The starting design was an antibody Fv, modelled lying across the strands of a YopX protein domain-containing protein from Mesorhizobium.

Target: MGERIIARHKARGDDGTIYDITEIQEFEEHRTVNGEWVRWDGFKRLELDGGGYLNWKGDDAFEIVSTGEIIRKIS

Starting design: VH: EVQLVESGGGLVQPKGSLKLSCAASGFTFSSYVMNWVRQAPGKGLEWVARILTKSNNYVTYYADSVKDRFTISRDDSQSMLYLQMNNLKTEDTAMYYCVRDNGDYWGQGTSVTVSS VL: DIQMTQSPASLSASVGETVTITCRASGNIGRYLAWFQQKQGKSPQLLVYNAVLLADGVPSRFSGSGSGTQYSLKINSLQPEDFGSYYCQHYYRFSLTFGGGTKLEIK

Modelled complex:
Amino acid sequence: MGERIIARHKARGDDGTIYDITEIQEFEEHRTVNGEWVRWDGFKRLELDGGGYLNWKGDDAFEIVSTGEIIRKIS
Amino acid sequence: EVQLVESGGGLVQPKGSLKLSCAASGFTFSSYVMNWVRQAPGKGLEWVARILTKSNNYVTYYADSVKDRFTISRDDSQSMLYLQMNNLKTEDTAMYYCVRDNGDYWGQGTSVTVSS
Amino acid sequence: DIQMTQSPASLSASVGETVTITCRASGNIGRYLAWFQQKQGKSPQLLVYNAVLLADGVPSRFSGSGSGTQYSLKINSLQPEDFGSYYCQHYYRFSLTFGGGTKLEIK
Repeated sequence: MGERIIARHKARGDDGTIYDITEIQEFEEHRTVNGEWVRWDGFKRLELDGGGYLNWKGDDAFEIVSTGEIIRKIS
Repeated sequence: EVQLVESGGGLVQPKGSLKLSCAASGFTFSSYVMNWVRQAPGKGLEWVARILTKSNNYVTYYADSVKDRFTISRDDSQSMLYLQMNNLKTEDTAMYYCVRDNGDYWGQGTSVTVSS
Repeated sequence: DIQMTQSPASLSASVGETVTITCRASGNIGRYLAWFQQKQGKSPQLLVYNAVLLADGVPSRFSGSGSGTQYSLKINSLQPEDFGSYYCQHYYRFSLTFGGGTKLEIK
């Protein structure tokens, strides 16, 4: 299993805190019994820089999983 | 809206054959790994087969219980997934689900009954 | 391959109770674990992926936890619509492997 960064986002909390967010694509990669390399994508996820997980809340917001705080996408 | 609609199930005798279909819509079908998962009446979920995308030469994987009897295939131009089932056994009786990727979307299922 | 052992196989609980379902992998699956809900007569639906992340539209009373070989699904304040079957599944490597399932019934 592997991971790659596919985007970065910024968001603002209600108190004005700016959060940096990394969007990650999970992928599987291995060599088949026929000797071919295969690679395909799995789930995507969002992480706060510095740790923690996020869910998407529509197109313009995120929810911090640990606290339930909604933060608004600014870039 | 992502939709997966299975068809082709029915009643078949042991050692018979049956081909299942899954019509996909609402997403770029050719970009996704696809699976069949089955559920025997009153039992749990069992993964059956997986097929990769064209960029991975449509490589396939099978559960040991169906290997050499079942063939998964896809037609990306028509957004169709297939399962050819040969030499059917009574233990193949199940609801068969079309499943995208690691299970983010499931069809409604098509019922297969293998009975003498 | 990595096997999934899910417990309990069945569970009775009342509306408003909190329940926990567990899943053990025979090897390290690196949090590549999902939970599915199947209501009677319906197809399964994704609840949790990456062990801890809620799928879109899933209520916050559901939470996943765990790492390595041991994982749990917790349902706080059970609602009538939560009764049904629950399955863990690893998506580590090329196959999908499901746990045996947990049937959650109203007491």

Every structure and every effect on binding described here was computed, and none was measured. Residues are numbered sequentially along each chain, not by an antibody convention.

VH covered the target's Val38 and Trp40, mainly through CDR-H1 and CDR-H2. The target's Phe43 sat between the two chains, surrounded by VH Asn102 and VL Leu46, Tyr49 and Tyr91. The VL loops also reached the target's Met1, Glu26, Arg45 and Tyr53. Each mutant was made from the best design so far, the incumbent, and compared with it.

The first mutant combined VH Val33Tyr with VL Val52Ala. The VH valine had rested against the target's Trp40, and the VL valine against its Tyr53. Judged against the incumbent, the predicted hold on the target was far looser. No reliable pose emerged, so there were no new contacts to read. Crowding by the tyrosine and lost packing at the alanine were both plausible causes.

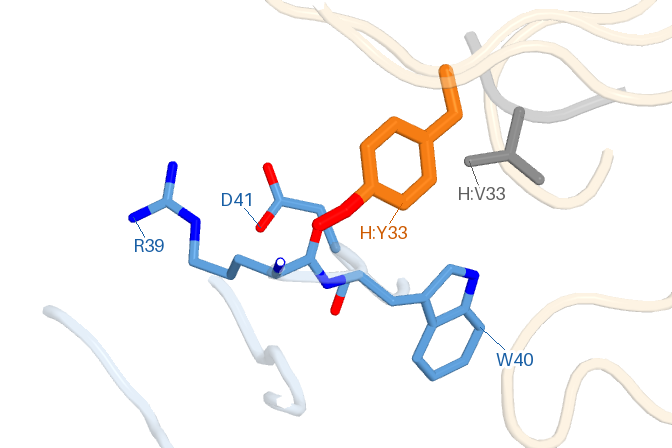
VH Val33Tyr beside target Arg39, Trp40 and Asp41, with the old side chain in gray, the new one in orange and the target's residues in blue. Each close-up shows one of several predicted models, with close polar atoms joined by dashes; some don't hold up in repeat predictions, and the text doesn't count them.

VH Arg50Tyr and Asn56Tyr came together in CDR-H2. Arg50 had only grazed target Trp40, while Asn56 lay against target Val38 and hydrogen-bonded to the backbone of target Arg39. Once both substitutions were made, the modelled interaction was severely undermined. The antibody could not be placed with confidence, perhaps because two rigid rings fitted poorly where slimmer polar side chains had been.

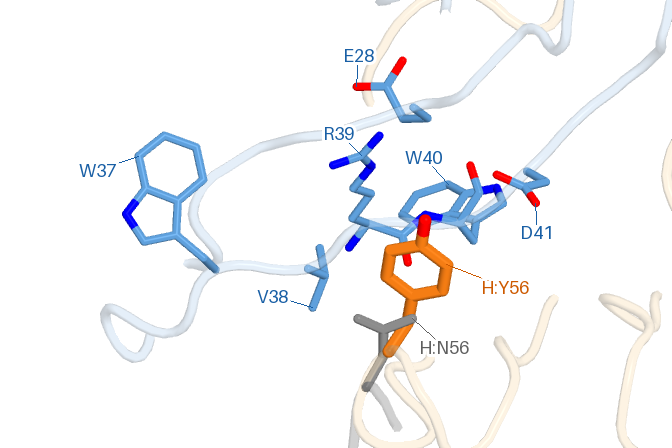
VH Asn56Tyr, laid onto the earlier design's pose, near target Val38, Arg39 and Trp40.

VL Asn50Met replaced a CDR-L2 residue that had hydrogen-bonded to target Glu26. This mutant's predicted affinity was lower than the incumbent's. The methionine merely brushed the target's Glu3, Glu26 and Arg45, although VL Tyr49 gained a hydrogen bond to the backbone of target Lys44. A polar contact had apparently been given up without enough packing in return.

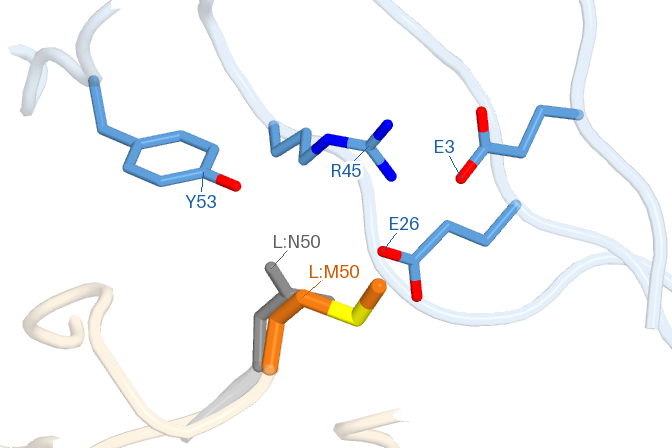
VL Asn50Met among target Glu3, Glu26, Arg45 and Tyr53.

The next mutant paired VH Leu52Tyr with VL Tyr91Leu. The original leucine had covered target Val38 and Trp40, and the original tyrosine had met target Phe43. According to the prediction, the pair made the antibody much worse at holding the target. The pose became uncertain, and with two hydrophobic patches altered at once, neither substitution could be singled out.

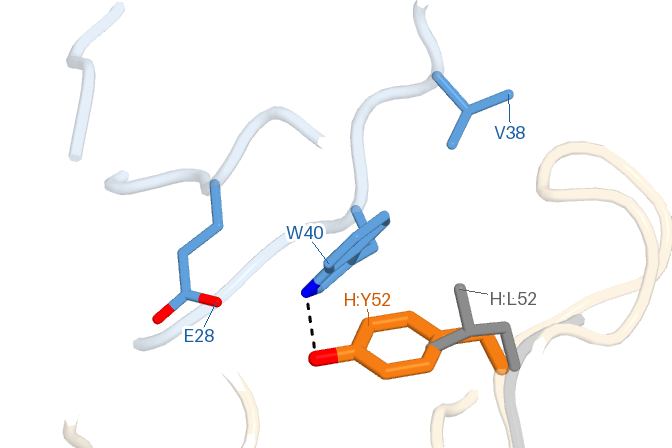
VH Leu52Tyr with target Glu28, Val38 and Trp40.

VL Asp56Leu was tried with VL Arg93Phe. Asp56, in CDR-L2, had made no lasting contact, and Arg93, in CDR-L3, had used its backbone to hydrogen-bond to target Glu28. The computed verdict was a greatly improved binder, and this mutant became the incumbent, carrying both substitutions forward. Leu56 now leaned on target Lys57, whereas Phe93 found no consistent partner. In addition, VL Leu54 met target Asn55 and VL Ser60 hydrogen-bonded to target Glu63. Leucine can pack along the hydrocarbon stem of a lysine, and the contacts suggested a wider footprint around CDR-L2, but neither substitution was tested alone.

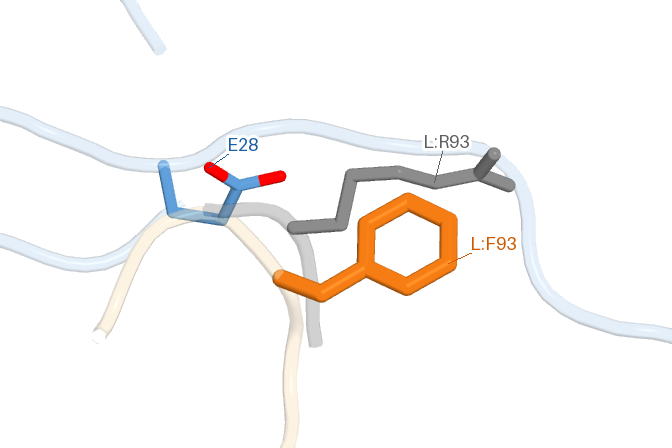
VL Arg93Phe shown with target Glu28.

On this background, VH Val33Trp and VL Leu53Trp changed the valine beside target Trp40 and the leucine lying across target Arg45 and Tyr53. The modelled grip was far looser than the incumbent's, and no dependable arrangement of the complex was found. Tryptophan offers a large surface but needs room, which one or both sites may have lacked.

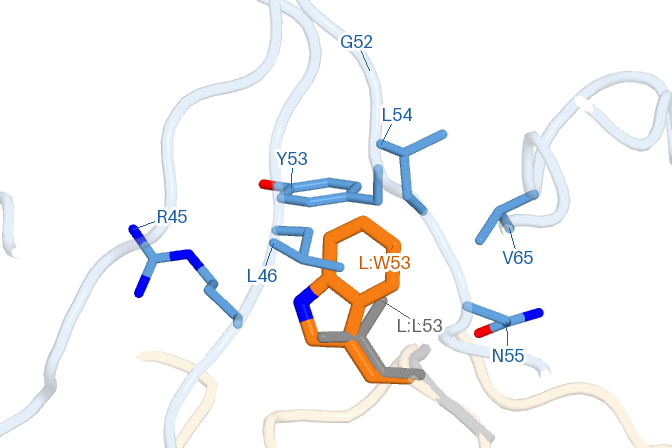
VL Leu53Trp, superimposed on the earlier design's pose, with target Arg45, Tyr53, Asn55 and Val65.

VH Val59Ile and VL Tyr92Arg altered residues that had touched target Val38 and Met1, respectively. With these in place, the predicted interaction was weakened. Ile59 only skimmed target Thr32 and Val38 despite its extra carbon, while Arg92 still lay against Met1. A poorer fit of the isoleucine or the added positive charge could have been responsible.

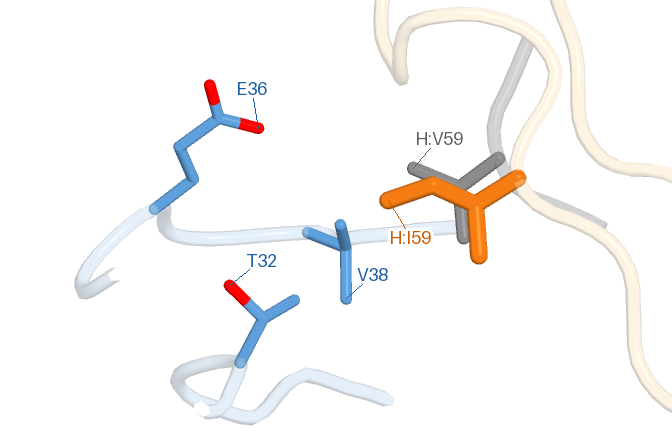
VH Val59Ile near target Thr32, Glu36 and Val38.

VH Val33Tyr then returned, this time with VL Leu53Ile. The valine had contacted target Trp40, and the leucine target Arg45 and Tyr53. The expected affinity fell far below the incumbent's, with no trustworthy pose. All three mutants with an aromatic residue at VH position 33 had now fared badly, which suggested limited space beside Trp40, although each had carried a second substitution.

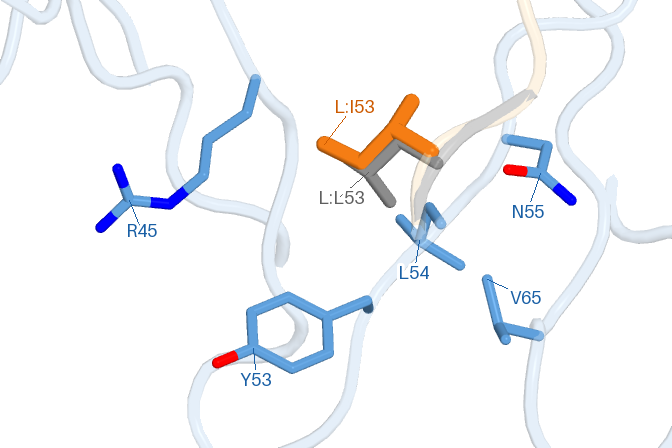
VL Leu53Ile, laid onto the earlier design's pose, with target Arg45, Tyr53 and Asn55.

VL Arg31Tyr changed a CDR-L1 arginine that had both hydrogen-bonded to and rested on target Tyr53, while sitting close to the like charge of target Arg45. The prediction was that this made the antibody worse at holding the target. The tyrosine made no persistent contact. Any relief from charge repulsion was probably outweighed by losing the arginine's reach to Tyr53.

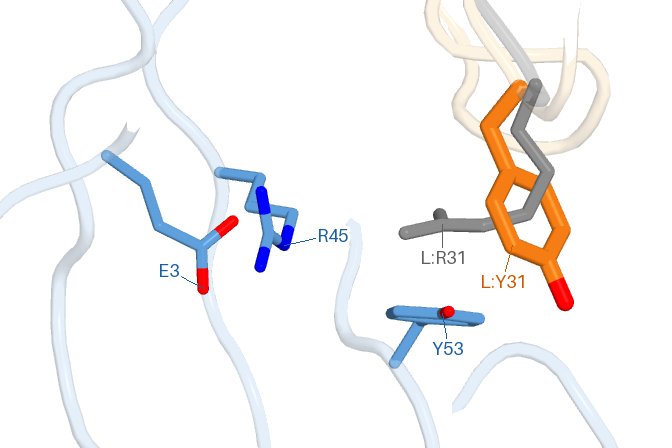
VL Arg31Tyr with target Glu3, Arg45 and Tyr53.

VH Asn56Ile was combined with VL Val52Lys. The asparagine had touched target Val38 and bonded to the backbone of target Arg39, and the valine had lain against target Tyr53. The computed verdict was a badly impaired binder. No pose was firm enough to interpret, but isoleucine's side chain cannot hydrogen-bond, and lysine brought a charge to a nonpolar contact, so either might have contributed.

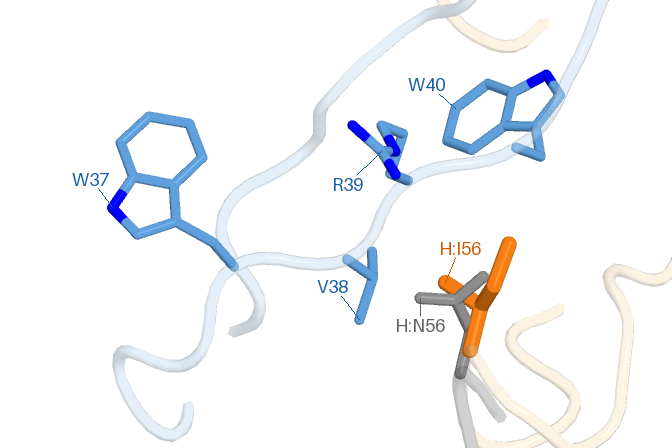
VH Asn56Ile beside target Trp37, Val38, Arg39 and Trp40.

VL Tyr49Leu and VL Tyr91Phe changed a framework tyrosine and a CDR-L3 tyrosine that both flanked target Phe43. Compared with the incumbent, the predicted hold was much looser, and the binding geometry was left unresolved. Removing the ring at position 49 may have opened the pocket around Phe43, though the lost polar group at position 91 could also have mattered.

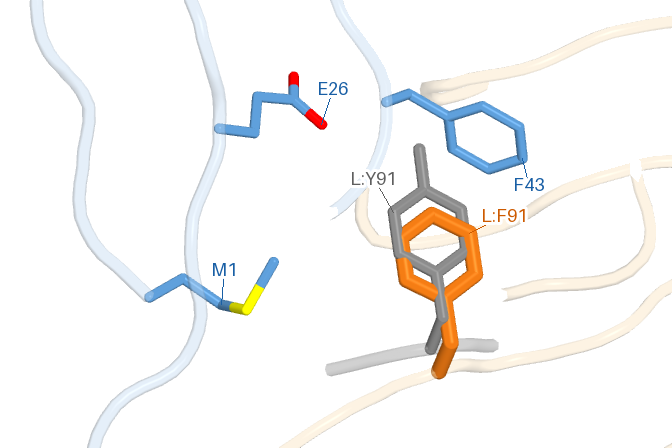
VL Tyr91Phe, superimposed on the earlier design's pose, with target Met1, Glu26 and Phe43.

VH Asn102Ile replaced the CDR-H3 residue that also bordered target Phe43. Once it was made, the modelled interaction was sharply undermined, and no convincing pose remained. Here a single substitution was responsible. A hydrophobic residue might seem a natural neighbour for phenylalanine, but the site probably depended on asparagine's shape or polarity, neither of which a β-branched isoleucine supplies.

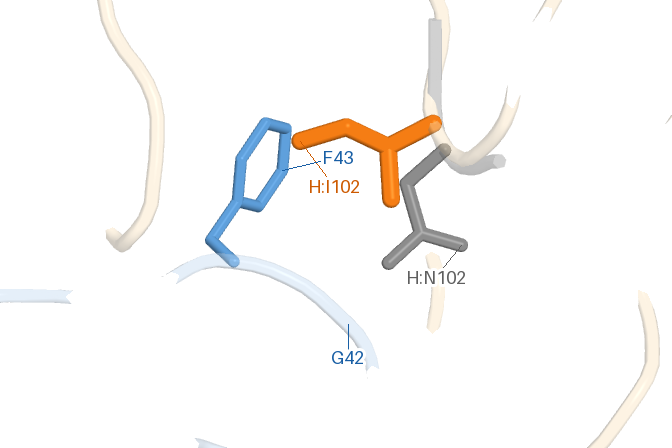
VH Asn102Ile, laid onto the earlier design's pose, next to target Gly42 and Phe43.

VL Asn50Tyr revisited the asparagine that hydrogen-bonded to target Glu26. The predicted affinity was higher than the incumbent's, so the substitution was kept and this mutant took its place. The tyrosine settled against target Arg45 and Tyr53. A flat ring suits both an arginine's planar end and another aromatic side chain, and that packing seemingly repaid the lost hydrogen bond where methionine's glancing contacts had not.

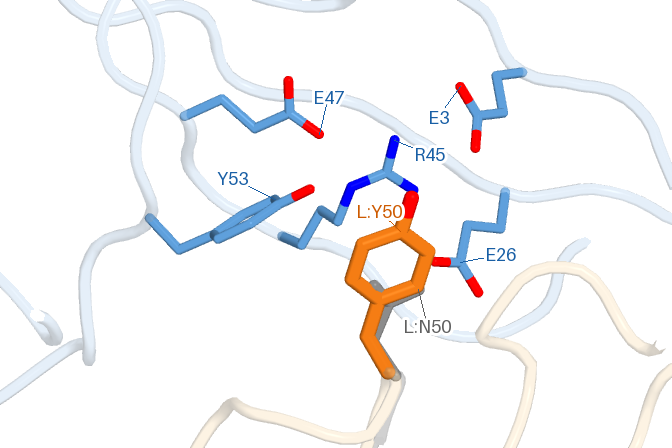
VL Asn50Tyr among target Glu3, Glu26, Arg45 and Tyr53.

VH Val33Ile and VL Arg31Ile followed, replacing the valine on target Trp40 and the arginine hydrogen-bonded to target Tyr53. According to the prediction, the antibody became far worse at holding the target. Ile33 still met Trp40, but Ile31 had no stable contact, and VL Tyr32 lost a hydrogen bond to target Glu3. New contacts from VL Tyr49, Tyr50 and Val58 to target Lys44, Glu26 and Lys57, respectively, did not compensate. Given the earlier result with VL Arg31Tyr, losing the arginine was a likely contributor.

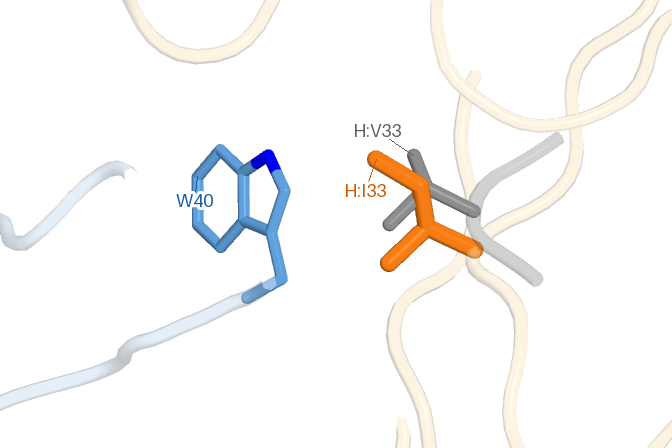
VH Val33Ile beside target Trp40.

VH Val33Leu was paired with VL Tyr32Met. The valine had touched target Trp40, while the tyrosine had lain against target Met1 and Glu26 and hydrogen-bonded to target Glu3. The computed verdict was a roughly equivalent binder, and the incumbent stayed. Both new side chains preserved the packing, but the bond to Glu3 disappeared, as did a contact between VL Tyr91 and Met1. Meanwhile, VL Phe93 reached target His30 and made a backbone hydrogen bond to target Glu28. The gains and losses may simply have cancelled.

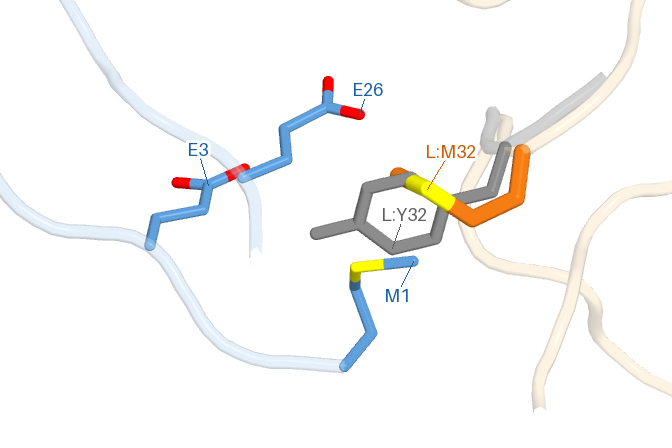
VL Tyr32Met with target Met1, Glu3 and Glu26.

VL Tyr91His and Tyr92Ile changed neighbours in CDR-L3. Both had contacted target Met1, and Tyr91 had also met target Phe43. Judged against the incumbent, the predicted hold was firmer, and both substitutions were kept. His91 stayed against Phe43 but no longer packed against Met1, Ile92 only grazed Met1, and VL Ser60 lost its hydrogen bond to target Glu63. These contacts did not explain the improvement, and the credit could not be divided between the substitutions.

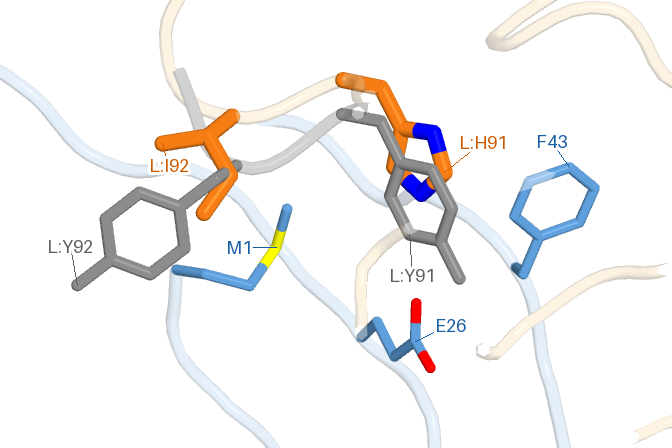
VL Tyr91His and Tyr92Ile with target Met1, Glu26 and Phe43.

That mutant was the best design overall, with a confidently modelled interface and far better predicted binding than the start. It carried Asn50Tyr, Asp56Leu, Tyr91His, Tyr92Ile and Arg93Phe, all in VL.

Final design: VH: EVQLVESGGGLVQPKGSLKLSCAASGFTFSSYVMNWVRQAPGKGLEWVARILTKSNNYVTYYADSVKDRFTISRDDSQSMLYLQMNNLKTEDTAMYYCVRDNGDYWGQGTSVTVSS VL: DIQMTQSPASLSASVGETVTITCRASGNIGRYLAWFQQKQGKSPQLLVYYAVLLALGVPSRFSGSGSGTQYSLKINSLQPEDFGSYYCQHHIFFSLTFGGGTKLEIK

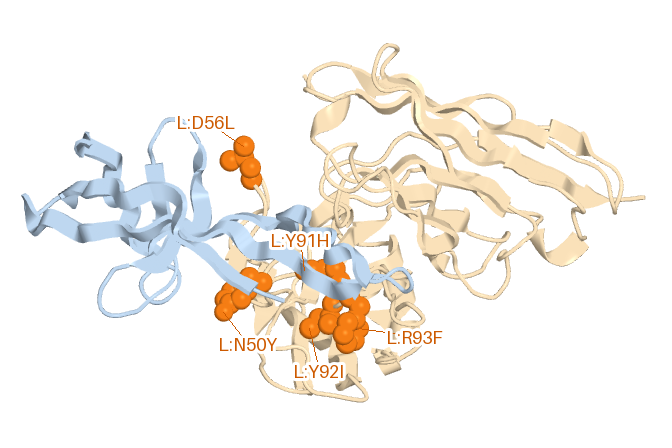
The whole final complex, with the target in pale blue, the antibody in pale orange and the side chains that differ from the start as orange spheres.

The predictions favored a binder that kept a close fit around the target's Val38, Trp40 and Phe43. At the first two, that meant a modest aliphatic residue at VH position 33, nonpolar VH Leu52 and Val59 and VL Phe94, and VH Asn56 bonding to the target's backbone. Around Phe43, it meant VH Asn102, VL Leu46 and Tyr49, and a polar ring, histidine or tyrosine, at VL position 91. At the target's Arg45 and Tyr53, the predictions favored tyrosine at VL position 50, supported by aliphatic VL Val52 and Leu53 and a hydrogen bond from VL Arg31. Nonpolar VL Leu56 extended the final interface to the target's Trp56 and Lys57.

The clearest things to avoid, each shown by a single substitution, were isoleucine at VH position 102, methionine at VL position 50 and tyrosine in place of VL Arg31. Less certainly, because they always came in pairs, the predictions also disfavored large aromatic substitutions at the VH positions facing the target's Val38 and Trp40.